Researcher: The target is heat shock protein HspQ: MIASKFGIGQQVRHSLLGYLGVVVDIDPVYSLSEPSPDELAVNDELRAAPWYHVVMEDDNGLPVHTYLAEAQLSSELQDEHPEQPSMDELAQTIRKQLQAPRLRN

The starting nanobody, numbered sequentially along its chain, is: EVQLVESGGGLVQPGGSLRLSCAASGFTLSDGDMSWVRQAPGKGLEWVATIRLRRGRTDYVDSVKGRFTISRDNAKKSLYLQMNSLRAEDTAVYYCAKPGSGGTQIDSRGQGTLVTVSS

This is the structural model for those sequences.
């Protein structure tokens, strides 16, 4: 099992910009075909660490997808963010979906 | 490539003020949001403040709200951090930072400017 620092449904912040986001998927290593790691000058250490699909908000509150290395993220310890309730709702929705099959039958 | 140079650090007494500056070169300043981060001695990086490109929206870590003000002057290609009511825990090397383009490029930051808050 590949260890990752953050889990799907976890709230995180961009380590340099402070943007709140929610992890929606995890790649064990850098997995995009384009741009390739060589085109981005991503070193071997970053390539071999997990990369995260993270939903954040733009200035208008609309969701945007980002793809960030583990080193670009930090844990968000607060569960409630009154100025960004959509991020709290997204995280809660994902966590509920992960707990059980949701009676899909 | 992006180059960022911080200045304005120094020694100041608790309760004092400093204004940090960040000069940007090698890119158009309108390329994105900018931030200040800091690193206290022996600690990791801590995000301090961000100013967004559109509307100039700002955001701050709780420990500096009401004391620090981030601002930007696009004509001078400069980012500023006004720090008031400084405390000993604000002692750190301060860096300005810019995100990588497209969400997959590695972020950029300068070499930093030291702020020491001490009696």
């Amino acid at each position: 099992m590949i260890a990752s620092k953050f889990g799907i449904g976890q709230q995180v912040r961009h380590s340099l910009l402070g943007y709140l986001g929610v992890v929606v998927d995890i790649d064990p290593v850098y997995s995009l075909s384009e741009p390739s790691p060589d085109e981005l000058a991503v070193n071997d250490e970053l390539r071999a660490a997990p990369w995260y699909h993270v939903v954040m908000e733009d200035d208008n509150g609309l969701p945007v997808h980002t793809y960030l290395a583990e080193a670009q993220l930090s844990s968000e310890l607060q569960d409630e963010h009154p100025e960004q309730p959509s991020m709290d709702e997204l995280a809660q929705t994902i966590r509920k979906q992960l707990q059980a099959p949701r009676l899909r039958n | 490539e992006v180059q960022l140079v911080e200045s304005g650090g120094g020694l100041v007494q608790p309760g004092g003020s400093l204004r940090l500056s960040c000069a940007a070169s090698g890119f158009t300043l309108s390329d994105g949001d900018m931030s200040w981060v800091r690193q206290a001695p022996g600690k990791g990086l801590e995000w301090v403040a961000t100013i967004r490109l559109r509307r100039g929206r700002t955001d701050y870590v709780d420990s500096v709200k009401g004391r620090f003000t981030i601002s930007r002057d696009n004509a001078k290609k400069s980012l500023y951090l006004q720090m008031n009511s400084l405390r000993a825990e604000d002692t750190a090397v301060y860096y300005c930072a810019k995100p990588g383009s497209g969400g997959t490029q590695i972020d950029s930051r300068g070499q930093g400017t030291l702020v020491t808050v001490s009696s």

Modeller: Every structure and outcome here comes from prediction, and none from a binding measurement.

Researcher: What does R52S do in the binder's CDR2?

Modeller: Its predicted effect is negative. Arg52 lies against the target's Tyr19 and Asp59 and forms a salt bridge with that aspartate. With serine, the binder cannot be placed reliably, plausibly because the short side chain lacks arginine's reach and charge. The starting design remains the reference for comparison.

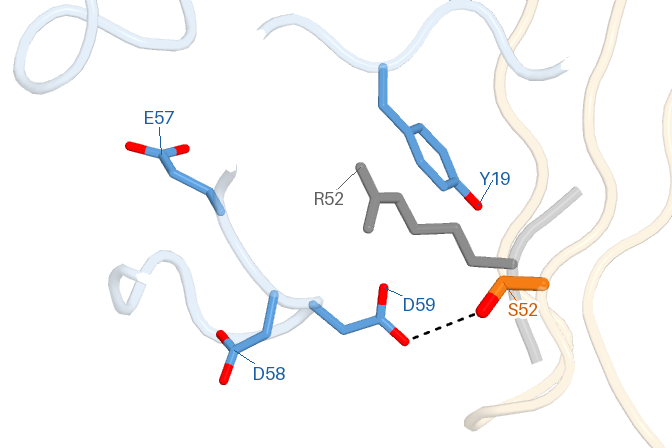
R52S is shown beside target Tyr19 and Asp59, with the old side chain gray, the new one orange and target residues blue. Dashes in these pictures mark polar contacts in a single prediction; the text counts only contacts that most of the models share.

Researcher: And R54H, in the same loop?

Modeller: The predicted effect is neutral. Arg54 only grazes target Asp59 and Asn60, while histidine rests against that aspartate, and binder Trp47 gains contact with target Arg13. There seems to be little to lose here, and the reference keeps arginine.

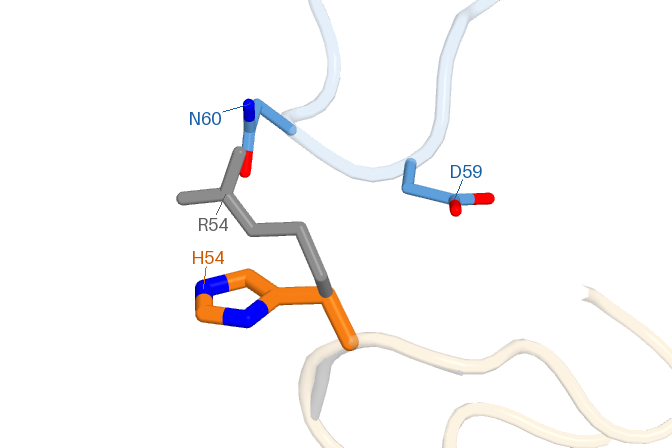
R54H is shown near target Asp59 and Asn60, with the old binder overlaid on the new pose.

Researcher: What about G103L in CDR3?

Modeller: This has a positive predicted effect and becomes the reference. Glycine makes no lasting contact, whereas leucine packs against target Tyr19 and Val64, a hydrophobic surface that probably suits it. The pose also shifts: binder Thr104 gains a backbone hydrogen bond to target His14 and contact with target Thr66, and binder Arg54 hydrogen-bonds to target Asn60.

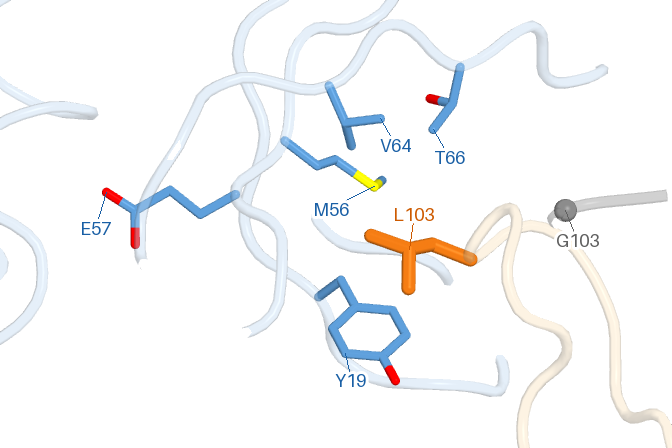
G103L is shown with target Tyr19, Val64 and Thr66, with the old binder overlaid on the new pose.

Researcher: How does L53K in CDR2 compare with that reference?

Modeller: It comes out neutral in the predictions, so leucine stays. Leu53 hydrogen-bonds to target Asp59 through its backbone, and lysine packs against that residue instead. One contact may simply offset the other.

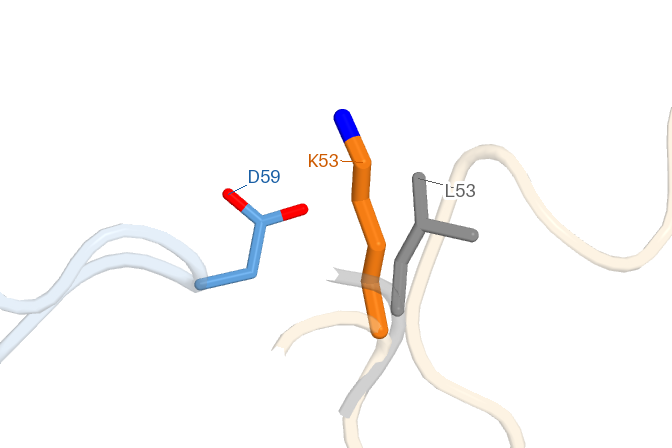
L53K is shown beside target Asp59.

Researcher: What happens with T50V, also in CDR2?

Modeller: The predicted effect is negative. Thr50 hydrogen-bonds to the backbone of target Leu17. Valine is similar in size but has no hydroxyl, and it only brushes the target's Leu17 and Tyr19, which suggests that the polar group is what matters.

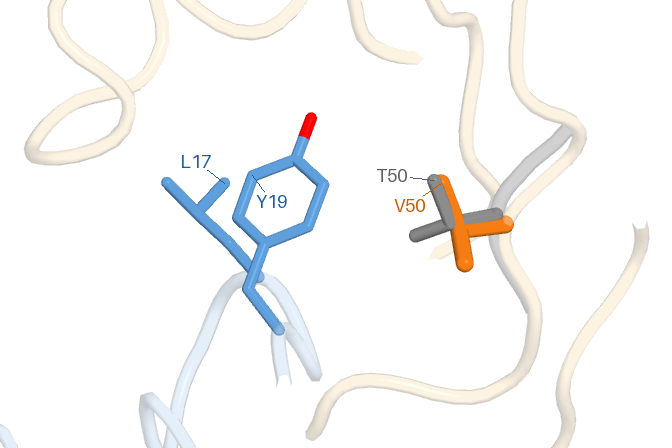
T50V is shown with target Leu17 and Tyr19.

Researcher: And Q105W in CDR3?

Modeller: That mutation has a negative predicted effect. Gln105 hardly meets target His14 and Leu17, while tryptophan lies against target Leu46 and Gln72 in a shifted pose. Binder Trp47 loses target Leu16, and binder Arg52 and Arg54 lose their hydrogen bonds to the target's Glu57 backbone and Asn60, respectively. The new packing apparently fails to repay those losses.

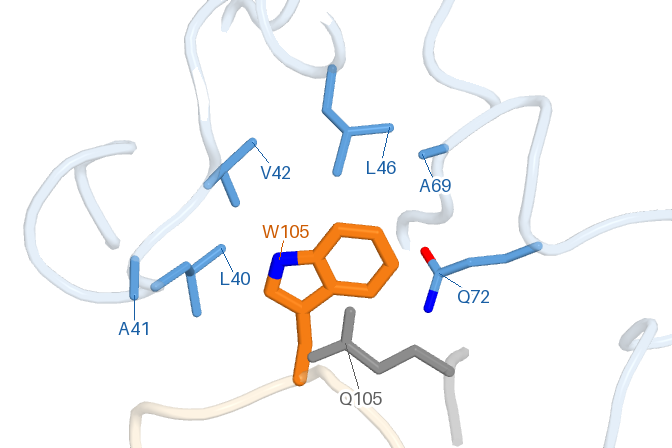
Q105W is shown near target Leu46 and Gln72, with the old binder overlaid on the new pose.

Researcher: What does Q105V do there?

Modeller: Its predicted effect is also negative, so glutamine stays. Valine reaches target Leu16 and Ala71, but the pose moves and the same arginine hydrogen bonds disappear. Both hydrophobic replacements may gain local contact at the expense of CDR2.

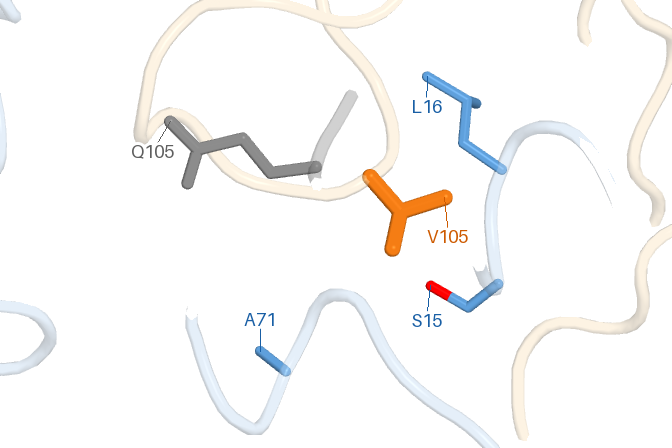
Q105V is shown near target Leu16 and Ala71, with the old binder overlaid on the new pose.

Researcher: How does the design with R52K in CDR2 fare?

Modeller: The predicted effect is strongly negative. In the reference, Arg52 rests on target Tyr19 and Asp59 and hydrogen-bonds to the backbone of target Glu57. Lysine yields no dependable pose. Charge alone therefore seems insufficient, and arginine's flat guanidinium group, with its several donors, probably matters.

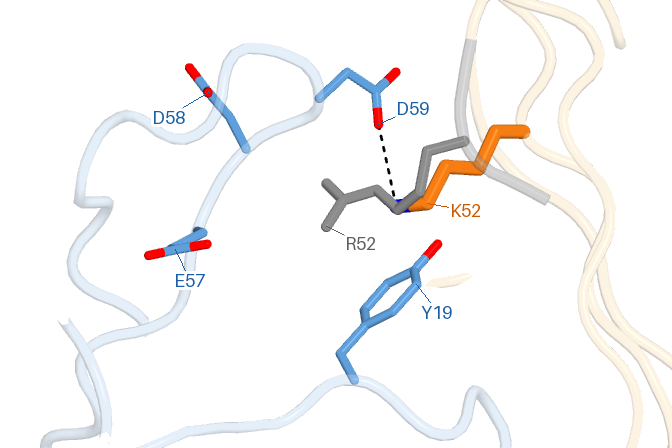
R52K is shown with target Tyr19, Glu57 and Asp59.

Researcher: What about T104L in CDR3?

Modeller: Predictions give it a negative effect. Thr104 sits against target Thr66 and Leu68, and its backbone hydrogen-bonds to target His14 and Gln72. Leucine keeps only a faint touch on that Leu68, the pose shifts, and binder Arg52 and Arg54 lose hydrogen bonds. The larger side chain may keep the loop's backbone from seating.

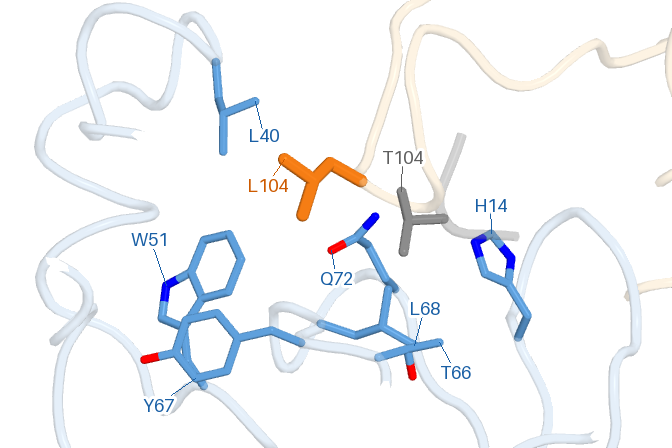
T104L is shown with target His14, Thr66, Leu68 and Gln72.

Researcher: And D33L in CDR1?

Modeller: It has a large negative predicted effect. Asp33 hydrogen-bonds to target Tyr19, although it sits near the like charge of target Asp59. Leucine removes both the charge and the hydrogen-bonding group, and no reliable pose emerges. Aspartate appears to contribute more than any repulsion costs.

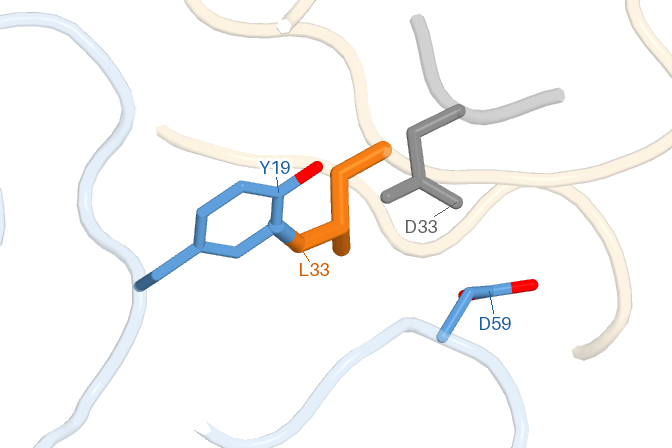
D33L is shown with target Tyr19 and Asp59.

Researcher: What does T58N do in CDR2?

Modeller: The predicted effect is negative. Thr58 only skims target Glu83, and asparagine has no stable contact, so the local contacts explain little. Binder Arg55 gains a hydrogen bond to that glutamate's backbone while binder Arg52 loses its bond to target Glu57, suggesting an indirect cost.

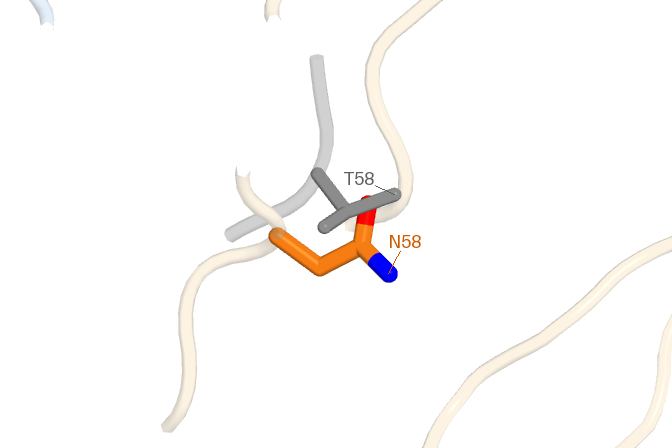
T58N is shown with no target residue close enough to draw.

Researcher: How about P99A in CDR3?

Modeller: Here the predicted effect is positive, and this design becomes the reference. Proline contacts target Leu17 and Tyr19, and alanine keeps only the former. Binder Ser35 gains a hydrogen bond to the target's Leu16 backbone and binder Asp62 meets target Gln78, though binder Trp47 and Arg54 lose hydrogen bonds. Removing the rigid ring may let neighbouring residues settle better.

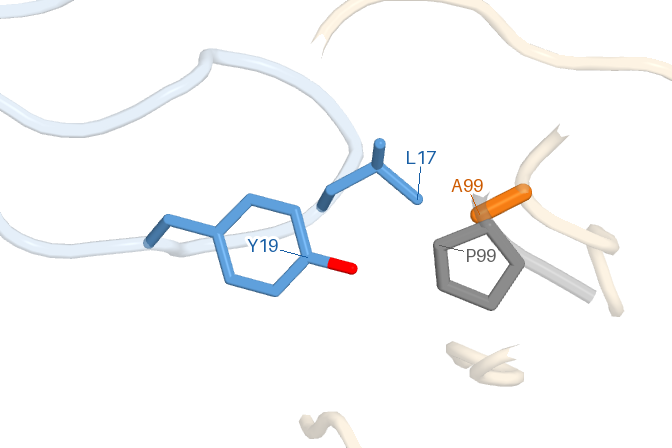
P99A is shown with target Leu17 and Tyr19.

Researcher: And A99L at that position?

Modeller: The effect is predicted to be negative, so alanine stays. Leucine packs against target Tyr19 instead of Leu17. Binder Arg54 regains its bond to target Asn60, but the Ser35 bond and Asp62 contacts are lost from the binder. Alanine outranks both proline and leucine, which suggests a preference for a small side chain.

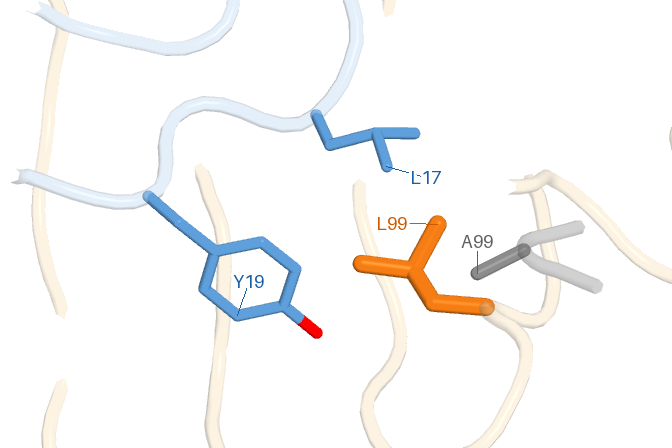
A99L is shown with target Leu17 and Tyr19.

Researcher: What happens with R52Y in CDR2?

Modeller: A strongly negative effect is predicted. Tyrosine keeps the packing on target Tyr19 but loses arginine's contact with target Asp59 and its bond to the target's Glu57 backbone. Binder Trp47 also leaves target Leu16. An aromatic ring seems to do only part of arginine's job.

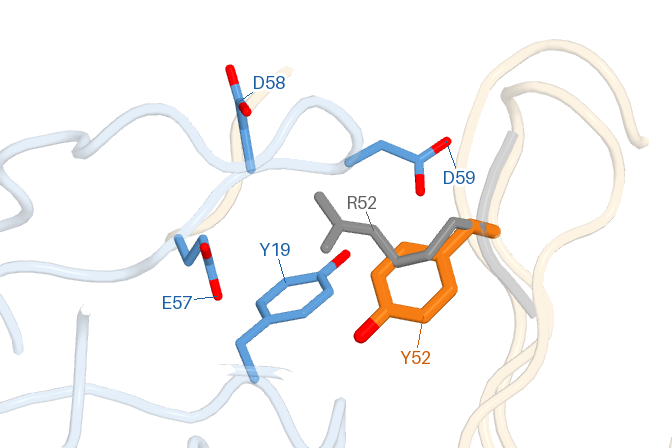
R52Y is shown with target Tyr19, Glu57 and Asp59.

Researcher: And L103P in CDR3?

Modeller: Its predicted effect is large and negative. Leucine covers target Tyr19, Val64 and Thr66, whereas proline meets target Trp51 in a shifted pose. The salt bridge from the binder's own Asp59 to target Arg13 also goes. Proline probably lacks the reach for leucine's patch and may bend the loop.

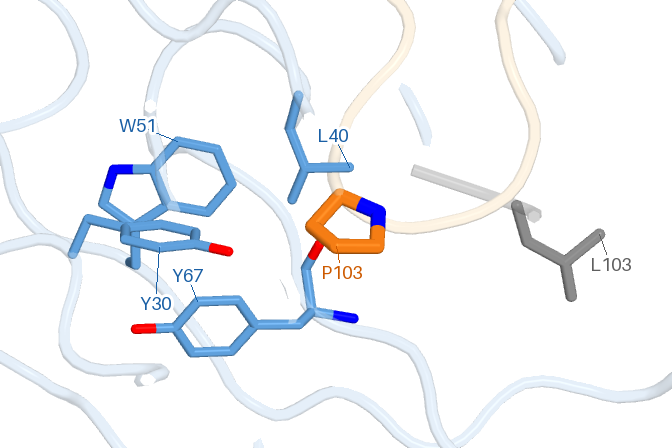
L103P is shown near target Trp51 and Tyr67, with the old binder overlaid on the new pose.

Researcher: What does L53K do now that the reference carries Ala99?

Modeller: This time the predicted effect is positive, and lysine joins the reference. Leu53 scarcely reaches target Asp59 here, while lysine packs against it. Binder Arg52 adds contact with target Asp58 and binder Trp47 regains its bond to the target's Leu17 backbone, although binder Arg54 loses a backbone bond. Lysine may suit this acidic loop, and leucine no longer has a hydrogen bond to give up.

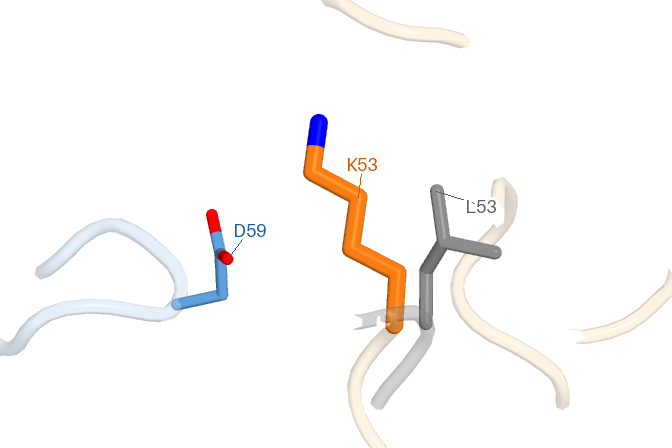
L53K is shown beside target Asp59.

Researcher: How does D33N in CDR1 fare?

Modeller: The predicted effect is strongly negative. Asparagine keeps the hydrogen bond to target Tyr19 and adds one to target Asp59, which also gains salt bridges from binder Arg52 and Lys53. However, aspartate's packing on that tyrosine goes, as do binder Arg52's packing on target Asp58 and Asp59 and binder Trp47's hydrogen bond. These mixed changes do not explain so large a drop.

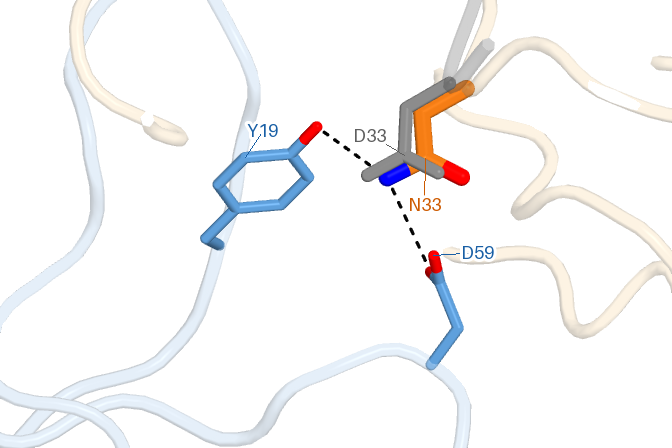
D33N is shown with target Tyr19 and Asp59.

Researcher: Which design is best overall?

Modeller: The one carrying L53K, P99A and G103L, whose combined predicted effect against the start is strongly positive, with a confidently modelled interface: EVQLVESGGGLVQPGGSLRLSCAASGFTLSDGDMSWVRQAPGKGLEWVATIRKRRGRTDYVDSVKGRFTISRDNAKKSLYLQMNSLRAEDTAVYYCAKAGSGLTQIDSRGQGTLVTVSS

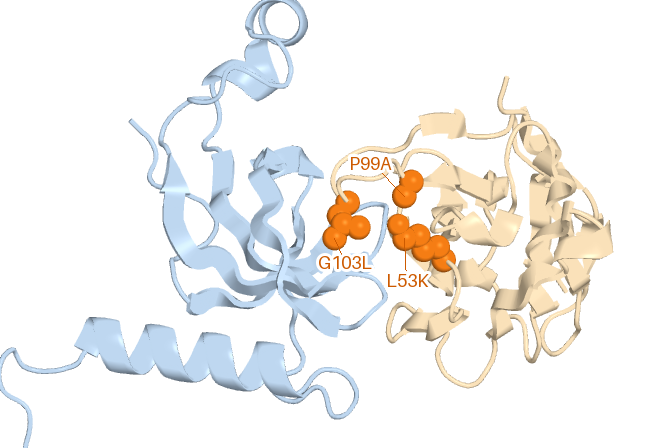
The whole final complex is shown with the target pale blue, the binder pale orange and the side chains changed by L53K, P99A and G103L as orange spheres.

Researcher: So what does this target want from a binder?

Modeller: The predictions favor surrounding target Tyr19 with the binder's Asp33 for hydrogen bonding, Leu103 for hydrophobic packing, and Arg52, which also reaches the target's acidic loop from Glu57 to Asp59. Binder Lys53 suits that loop when paired with a small Ala99. The target's Leu16 and Leu17 are covered by the binder's hydrophobic Val37, Leu45, Trp47, Ala99 and Ile106, with binder Thr50 supplying a hydroxyl to the backbone there. A compact Thr104 lets the CDR3 backbone bond to target His14 and Gln72.

They disfavor replacing binder Arg52, Asp33 or Thr50, even with close relatives. The other binder changes to avoid are leucine at 99 or 104, proline at 103, asparagine at 58, and tryptophan or valine at 105, where extra packing comes with lost CDR2 hydrogen bonds.